Mutating an antibody Fv against a YHS domain-containing protein

The target is a YHS domain-containing protein from Chloroflexota, or possibly one domain of it.

Target sequence: MSVAIDPVCGMEVEIHDEALTATIDVASLSVATQPGRTAGAPDPNVAGGERFWFCGRGCLLDFQDEPERFLDAGFQPSGM

Starting Fv, numbered sequentially along each chain: VH: QVQLQQSGAELVRPGTSVKISCKASGYTFSDEYIGWVKQRPGHGLEWIGDIDPGDGKPNYNEKFKGKATLTADTSSSTAYMQLSSLTSEDSAVYFCATYINSVTYWGQGTTLTVSS VL: DIQMTQSSSSFSVSLGDRTTITCKASEDINNHLAWFQQKPGNAPRLLISGVSNLQTGVPSRFSGSGSGKDYTLSITSLQTEDVATYYCQQDRSAVVTFGGGTKLEIK

Predicted complex (target, then binder):
Amino acid sequence: MSVAIDPVCGMEVEIHDEALTATIDVASLSVATQPGRTAGAPDPNVAGGERFWFCGRGCLLDFQDEPERFLDAGFQPSGM
Amino acid sequence: QVQLQQSGAELVRPGTSVKISCKASGYTFSDEYIGWVKQRPGHGLEWIGDIDPGDGKPNYNEKFKGKATLTADTSSSTAYMQLSSLTSEDSAVYFCATYINSVTYWGQGTTLTVSS
Amino acid sequence: DIQMTQSSSSFSVSLGDRTTITCKASEDINNHLAWFQQKPGNAPRLLISGVSNLQTGVPSRFSGSGSGKDYTLSITSLQTEDVATYYCQQDRSAVVTFGGGTKLEIK
């Protein structure tokens, strides 16, 4: 039973085959080398890609719109 | 400018299948989810599911599993929804939609009429 | 699934009046609430996201409020172009759901 933290709202998400997830090319983002930034799971199928999990579609869509905002070390999730 | 152009109206018989297309332009197709919504008179709006064109993985409302099949073709920037085993309950207007920079963009709608 | 209930299916309202449309969620949706406007023959139009954030081009007479399970769309000084059906929508969960819609009509 694995869990991840939704990078937008900060809630725990159970990892399973039908979970809401996205892989982002984090290596191409300016935040990629920032110390203390939020990190996803490395995706072996996407070089420089990191996988994230979401509790709902709203968080997924917000994250895809502004991934650097939610990955920044100074970001504080609103749901926690 | 972002546009979603859907295929035209369909008149079909019960028990058949139909495939509705949603052609995207004005943005990077593989970067944004495409959602599908059903609207029948008196039933409001129902979310069918969505698909990430980047990896081809759909997510379905459980109510529509087995009824709807969502696919995407990145070479043509077109998303598809196939509806199978059609009945009169499938007669509706179907919309595709995408969400980019806090704006929702909608296709013009595709009217499906299932008639014996 | 999270059920979204709009208790009134229609209102008849006079031009220039204030009207309020309510939406109740079956569980806390943590402000993941949007309002859509739809006129016959058209696709829905996003009016408000995140409870209270007006979309570009939406008149300031529209506003949204609420939290938890209870949310409200307000229209002050109703105009003829506001005649439409209004839907609330939650996307807090993996399954997106809409309210049943509230149709505004002019008396």

Every structure and binding outcome here comes from prediction, and none has been measured.

The first trial applies VH D50T + VL D91W to the starting design, which is the baseline. The mutations remove an aspartate each from CDR-H2 and CDR-L3. The starting Fv has no reliable placement on the target, so its residues have no assignable contacts. Computed binding goes down, and the pair is dropped. The mutant cannot be placed reliably either, and this trial alone cannot divide the loss between the mutations.

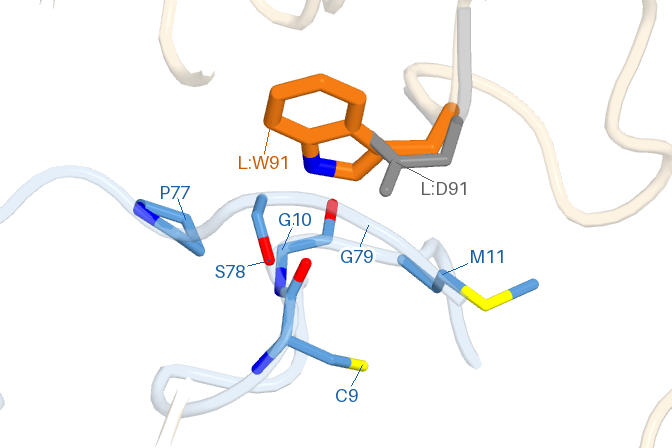
VL D91W near target Cys9, Met11 and Ser78, with the old binder laid onto the new pose, the old side chain gray, the new one orange and target residues blue. These views use one predicted model apiece and draw its polar contacts as dashes; the discussion ignores those that don't recur across predictions.

VH Y99E exchanges a CDR-H3 tyrosine, whose partners are unknown, for an acid. The prediction stays about level and the baseline stands. The binding mode remains unresolved, though the ring appears dispensable in this background.

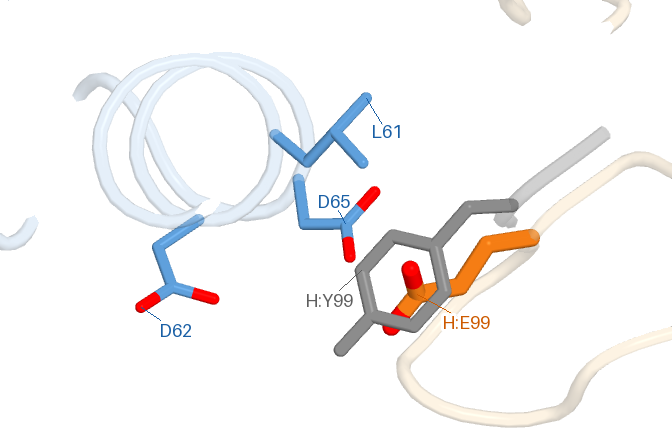
VH Y99E with target Leu61, Asp62 and Asp65.

VL D91W is next tried alone, again with no known contacts for Asp91. The calculation disfavors it. No dependable pose emerges to explain why, but the tryptophan evidently causes a predicted loss even without the VH mutation.

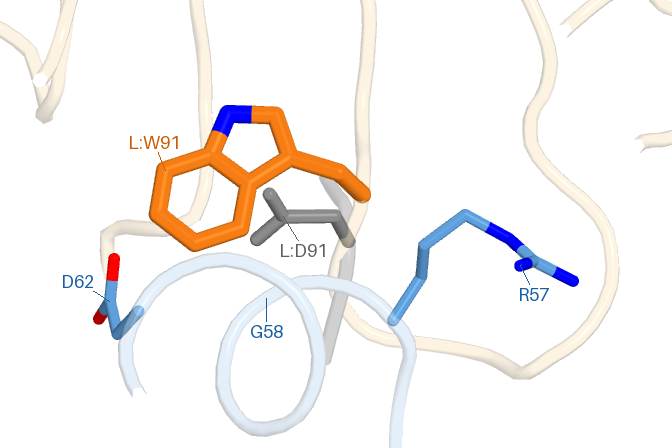
VL D91W with target Arg57, Gly58 and Asp62.

VL S93R puts a long, positive side chain in place of a small CDR-L3 serine with undefined contacts. Computed binding is essentially unchanged, and serine stays. The complex is still too uncertain to give the arginine a partner.

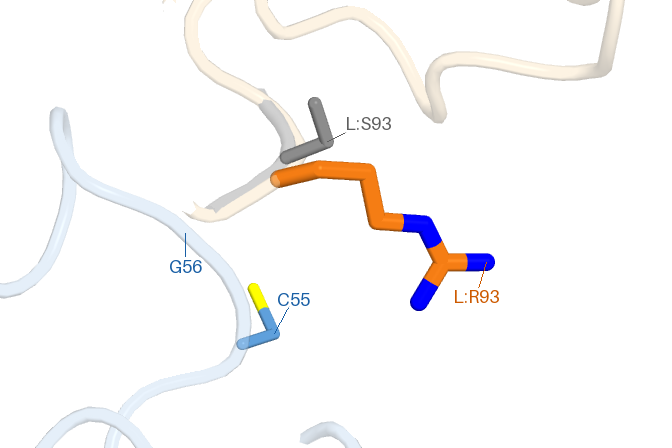
VL S93R with target Cys55 and Gly56.

In CDR-H3, VH S102H replaces another serine that has no established partner. The result is neither a predicted gain nor a loss, and the mutation is not kept. This variant can, however, be placed on the target: VH His102 hydrogen-bonds to target Glu66 and, through its backbone, to target Asp65. Such bonds may do little more than replace those made with water.

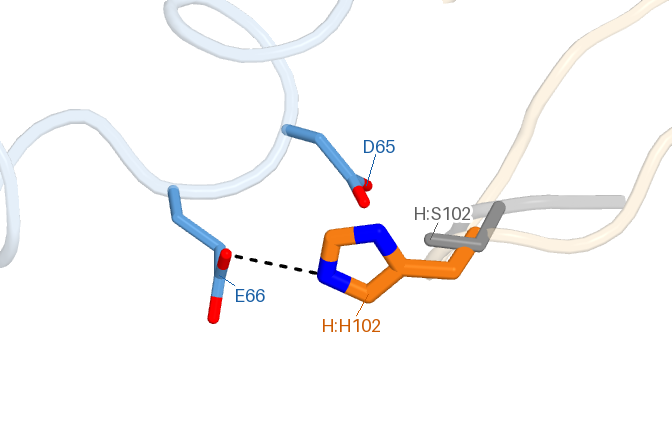
VH S102H with target Asp65 and Glu66.

VH Y33E + VL N30L makes a CDR-H1 tyrosine acidic and a CDR-L1 asparagine hydrophobic. Neither original residue has contacts that can be trusted. The pair brings a predicted loss and is set aside. With the mutant's orientation also unsettled, there is no structural explanation.

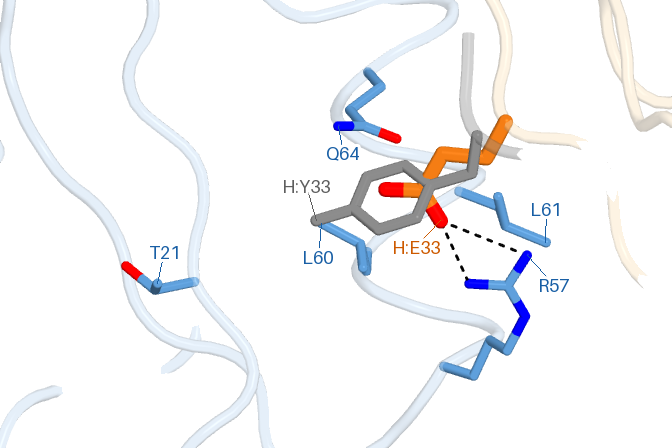
VH Y33E with target Thr21, Arg57, Leu60, Leu61 and Gln64.

VH S102E + VL R92P adds an acid to CDR-H3 and a proline to CDR-L3, at positions whose baseline contacts are unknown. Computed binding falls, and the baseline is retained. No credible pose results. The proline may constrain its loop, or the shift in charge may matter, but these effects cannot be separated.

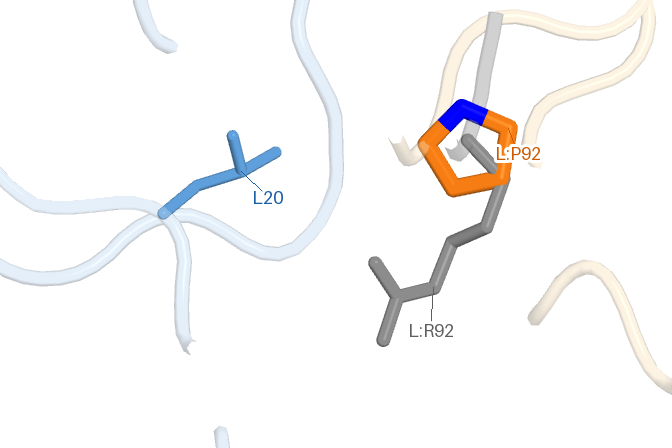
VL R92P near target Leu20, with the old binder laid onto the new pose.

VL S93H returns to the CDR-L3 serine, still without defined partners, and substitutes an imidazole ring. It is disfavored by the calculation and discarded. The placement remains doubtful, and since arginine is tolerated here, size alone is an unlikely cause.

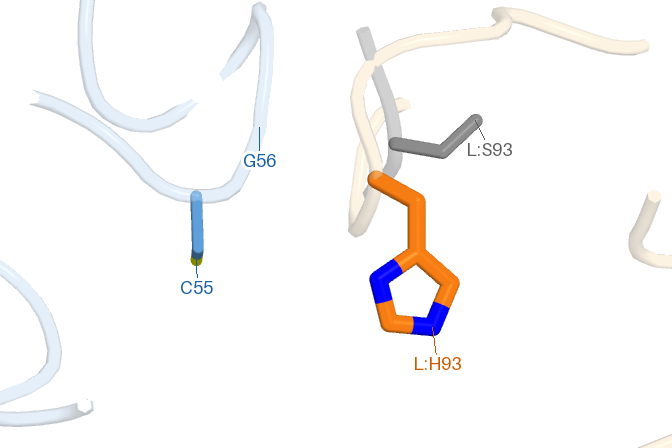
VL S93H with target Cys55 and Gly56.

VH E32R reverses the charge of a CDR-H1 glutamate that has no assignable contacts. Computed binding goes up, and this design becomes the baseline. The Fv now has a well-defined position, in which VH Arg32 forms a salt bridge with target Asp65 and a hydrogen bond to the backbone of target Gln64. Charge complementarity is the likely reason. This stretch of the target carries Asp62, Asp65 and Glu66, which would tend to repel glutamate and attract a guanidinium group.

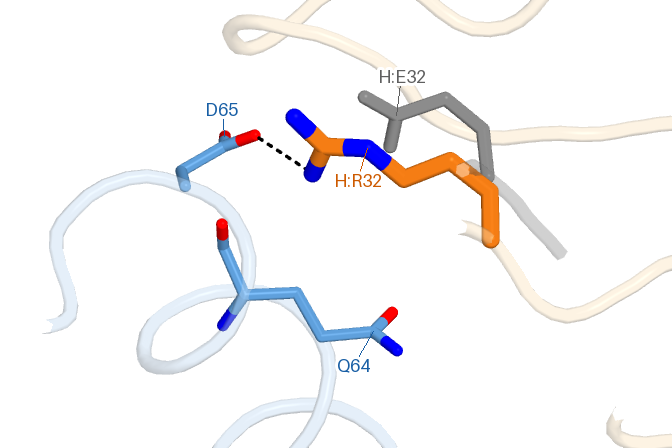
VH E32R with target Gln64 and Asp65.

VH R32Y replaces that arginine, with its links to target Gln64 and Asp65, by a neutral aromatic residue. A predicted loss follows, so arginine stays. The tyrosine only grazes Asp65. Its neighbor VH Tyr33 loses a hydrogen bond to the backbone of target Thr21 and gains packing against target Leu61, while VH Asn59 comes to rest against target Arg57. The added packing apparently cannot make up for the polar contacts given up.

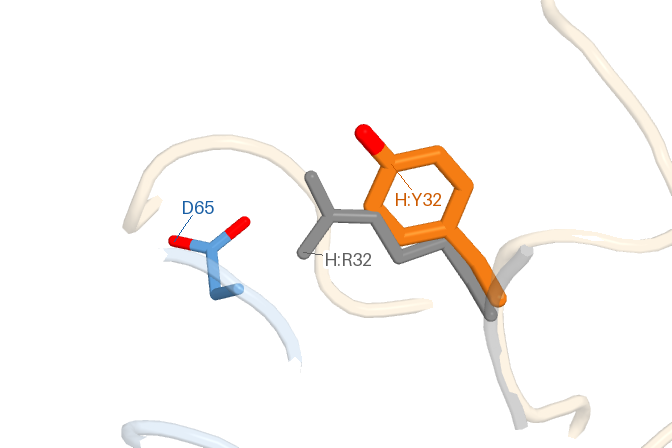
VH R32Y near target Asp65, with the old binder laid onto the new pose.

VL D91H alters an aspartate that, in the present baseline, lies against target Gly58 and makes main-chain hydrogen bonds with the backbone of target Arg57 and Gly58. The calculation disfavors the mutation, and it is dropped. Histidine keeps the backbone bonds but loses the packing. Farther away, VH Arg32 lets go of target Gln64 and Asp65, and VH Asp50 no longer packs against target Arg57, although VH Ser102 gains a hydrogen bond to Asp65. The ring probably shifts how the whole Fv sits.

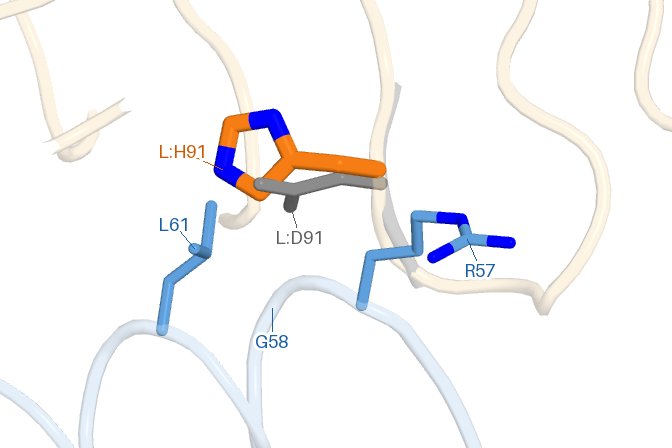
VL D91H with target Arg57, Gly58 and Leu61.

VL D91E keeps the charge of the same aspartate, beside target Arg57 and Gly58, and lengthens it by one methylene group. Computed binding drops sharply, and aspartate is retained. The Fv can no longer be positioned with confidence. Negative charge alone is therefore not enough, and the close approach to the target backbone probably calls for a short side chain.

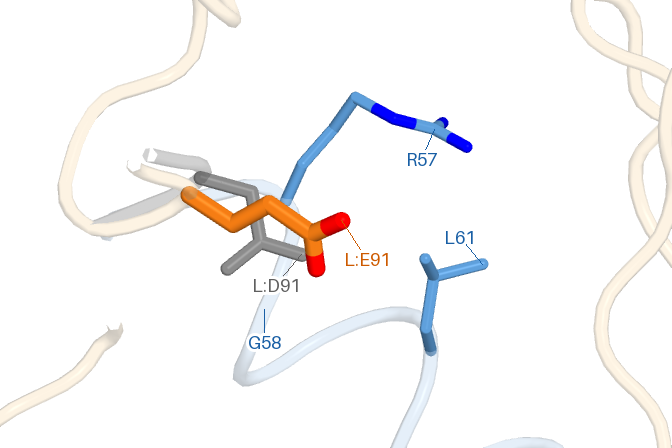
VL D91E with target Arg57, Gly58 and Leu61.

VH D50Y replaces the CDR-H2 aspartate that lies against target Arg57 and forms a salt bridge with it. The outcome is a predicted loss, leaving the baseline in place. Tyrosine contacts target Leu20 instead, and VL Asp91 takes up a salt bridge with Arg57. New hydrogen bonds join VH Asn59 to the backbone of target Glu18 and VH Ser102 to target Asp65, but VH Arg32 loses its bonds to target Gln64 and Asp65. The original charge pairs seem to be worth more than the rearranged network.

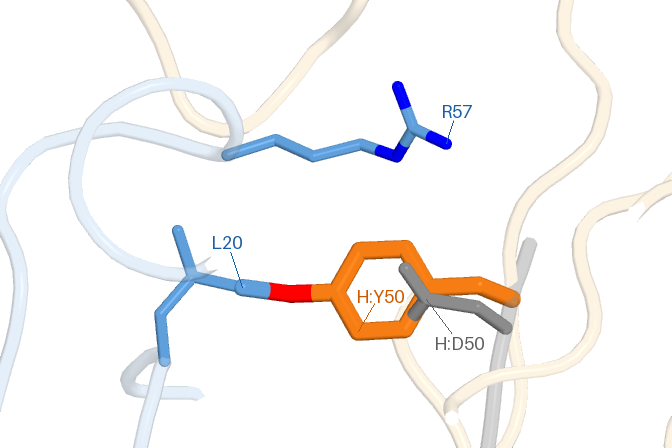
VH D50Y with target Leu20 and Arg57.

VH Y99D + VL S93T changes a tyrosine resting on target Leu61 and a serine whose backbone hydrogen-bonds to that of target Arg57. The pair is favored by the calculation, and both mutations enter the baseline. VH Asp99 still touches Leu61 and VL Thr93 keeps the backbone bond, so the contacts do not explain the gain. Neither mutation is tested alone, and neither can take the credit.

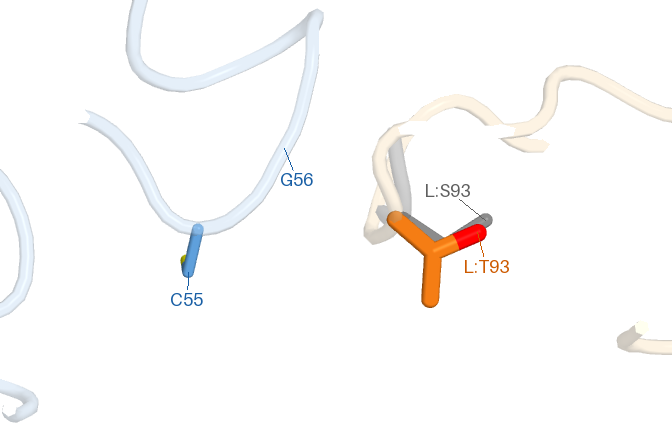
VL S93T with target Cys55 and Gly56.

VH N59F + VL N30D replaces two asparagines. VH Asn59 only brushes target Glu18 and Leu20, while VL Asn30 hydrogen-bonds to the backbone of target Gly79 and leans on target Met80. Computed binding holds roughly steady, and the pair is not adopted. The phenylalanine settles against Glu18 and Leu20, but VL Asp30 has no persistent contact, and VL Asp91 loses packing against target Arg57. A gain at one site may be cancelling a loss at the other.

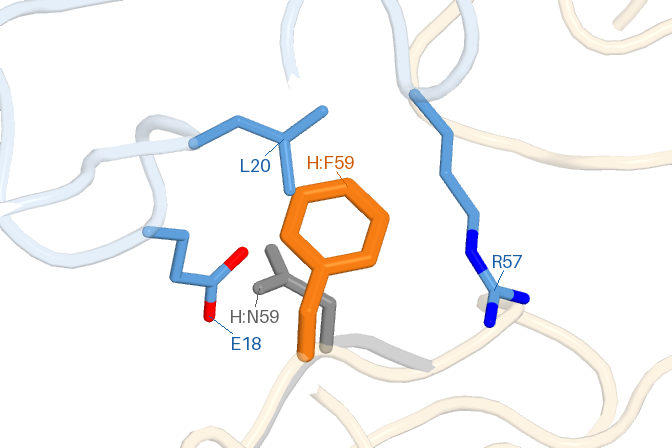
VH N59F with target Glu18, Leu20 and Arg57.

VL H32Y enlarges a CDR-L1 histidine that sits against target Gly58. This gives a predicted gain and is carried forward. The tyrosine keeps the Gly58 contact, extends over target Cys59 and Met80, and hydrogen-bonds to target Asp62. It probably suits this mixed surface because its ring covers the nonpolar part while its hydroxyl can reach the carboxylate.

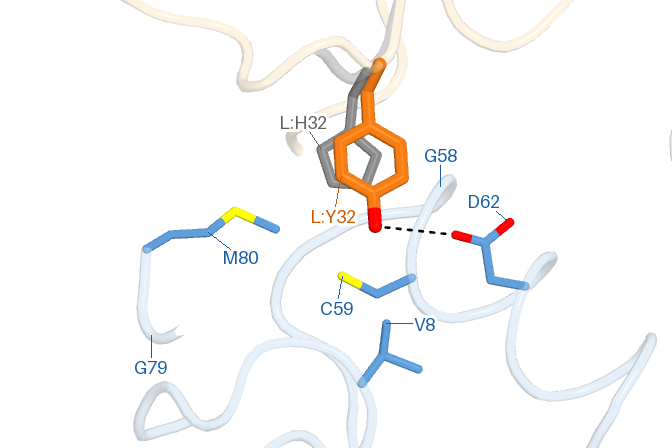
VL H32Y with target Gly58, Cys59, Asp62 and Met80.

VL Y32L puts a branched aliphatic side chain in place of the tyrosine that touches target Gly58, Cys59, Asp62 and Met80. The predicted loss is large, and tyrosine stays. Leucine retains only the Gly58 contact. Hydrophobicity alone appears insufficient, although the value of the flat ring cannot be separated from that of the hydroxyl.

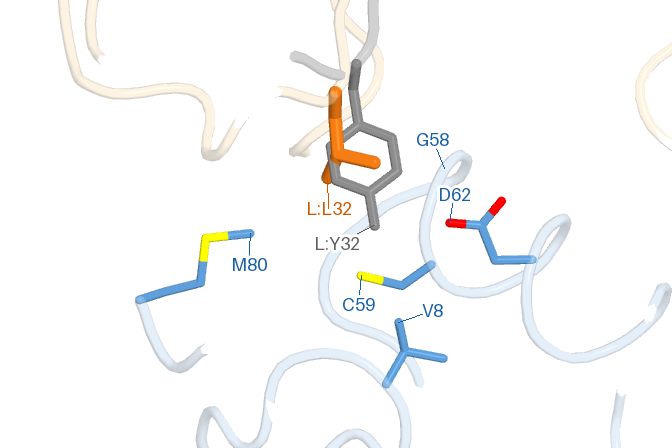
VL Y32L with target Gly58, Cys59, Asp62 and Met80.

The best design overall carries VH E32R + VH Y99D + VL H32Y + VL S93T. Its computed binding is far better than that of the starting Fv, and its interface is predicted with confidence.

Final sequence: VH: QVQLQQSGAELVRPGTSVKISCKASGYTFSDRYIGWVKQRPGHGLEWIGDIDPGDGKPNYNEKFKGKATLTADTSSSTAYMQLSSLTSEDSAVYFCATDINSVTYWGQGTTLTVSS VL: DIQMTQSSSSFSVSLGDRTTITCKASEDINNYLAWFQQKPGNAPRLLISGVSNLQTGVPSRFSGSGSGKDYTLSITSLQTEDVATYYCQQDRTAVVTFGGGTKLEIK

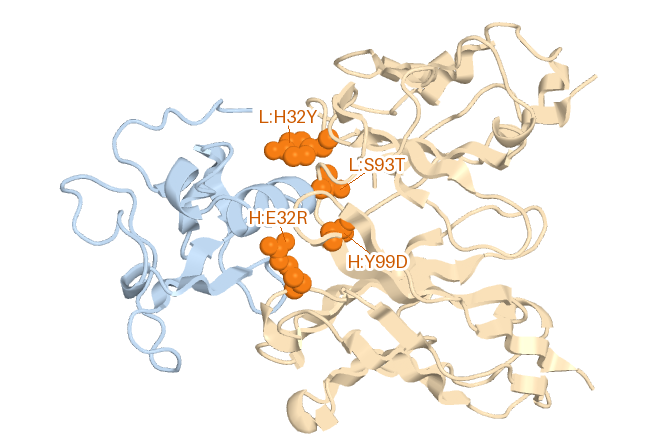
The whole final complex, with the target pale blue, the binder pale orange and the side chains that differ from the start shown as orange spheres.

The predictions favor a binder that engages the target's helical stretch from Arg57 to Asp65 with complementary charges at its ends. At one end, an arginine at VH 32 pairs with target Asp65 and bonds to the backbone of Gln64. At the other, an aspartate at VH 50 pairs with target Arg57. A tyrosine at VL 32 covers target Gly58, Cys59 and Met80 while bonding to Asp62. VL Asp91 and Thr93 hold CDR-L3 against the target backbone around Arg57 and Gly58, and the short aspartate is preferred over every replacement tried at VL 91.

Other positions support the modelled interface, though their individual worth is less certain. VH Tyr33 lies against target Leu20, Arg57 and Leu60, VH Asp99 touches target Leu61, and VL Asn30 and Arg92 contact target Met80. The CDR-H3 backbone bonds to target Asp65, while VH Asp55 and Lys65 form salt bridges with target Arg51 and Glu18, respectively. VH Asp99 and VL Thr93 are supported only as a pair.

The calculations argue against glutamate or tyrosine at VH 32, tyrosine at VH 50, leucine at VL 32, and larger side chains at VL 91, even one of the same charge. They favor added contact when it extends the existing arrangement, as tyrosine does at VL 32, and disfavor it when it comes at the cost of the salt bridges made by VH Arg32 and VH Asp50.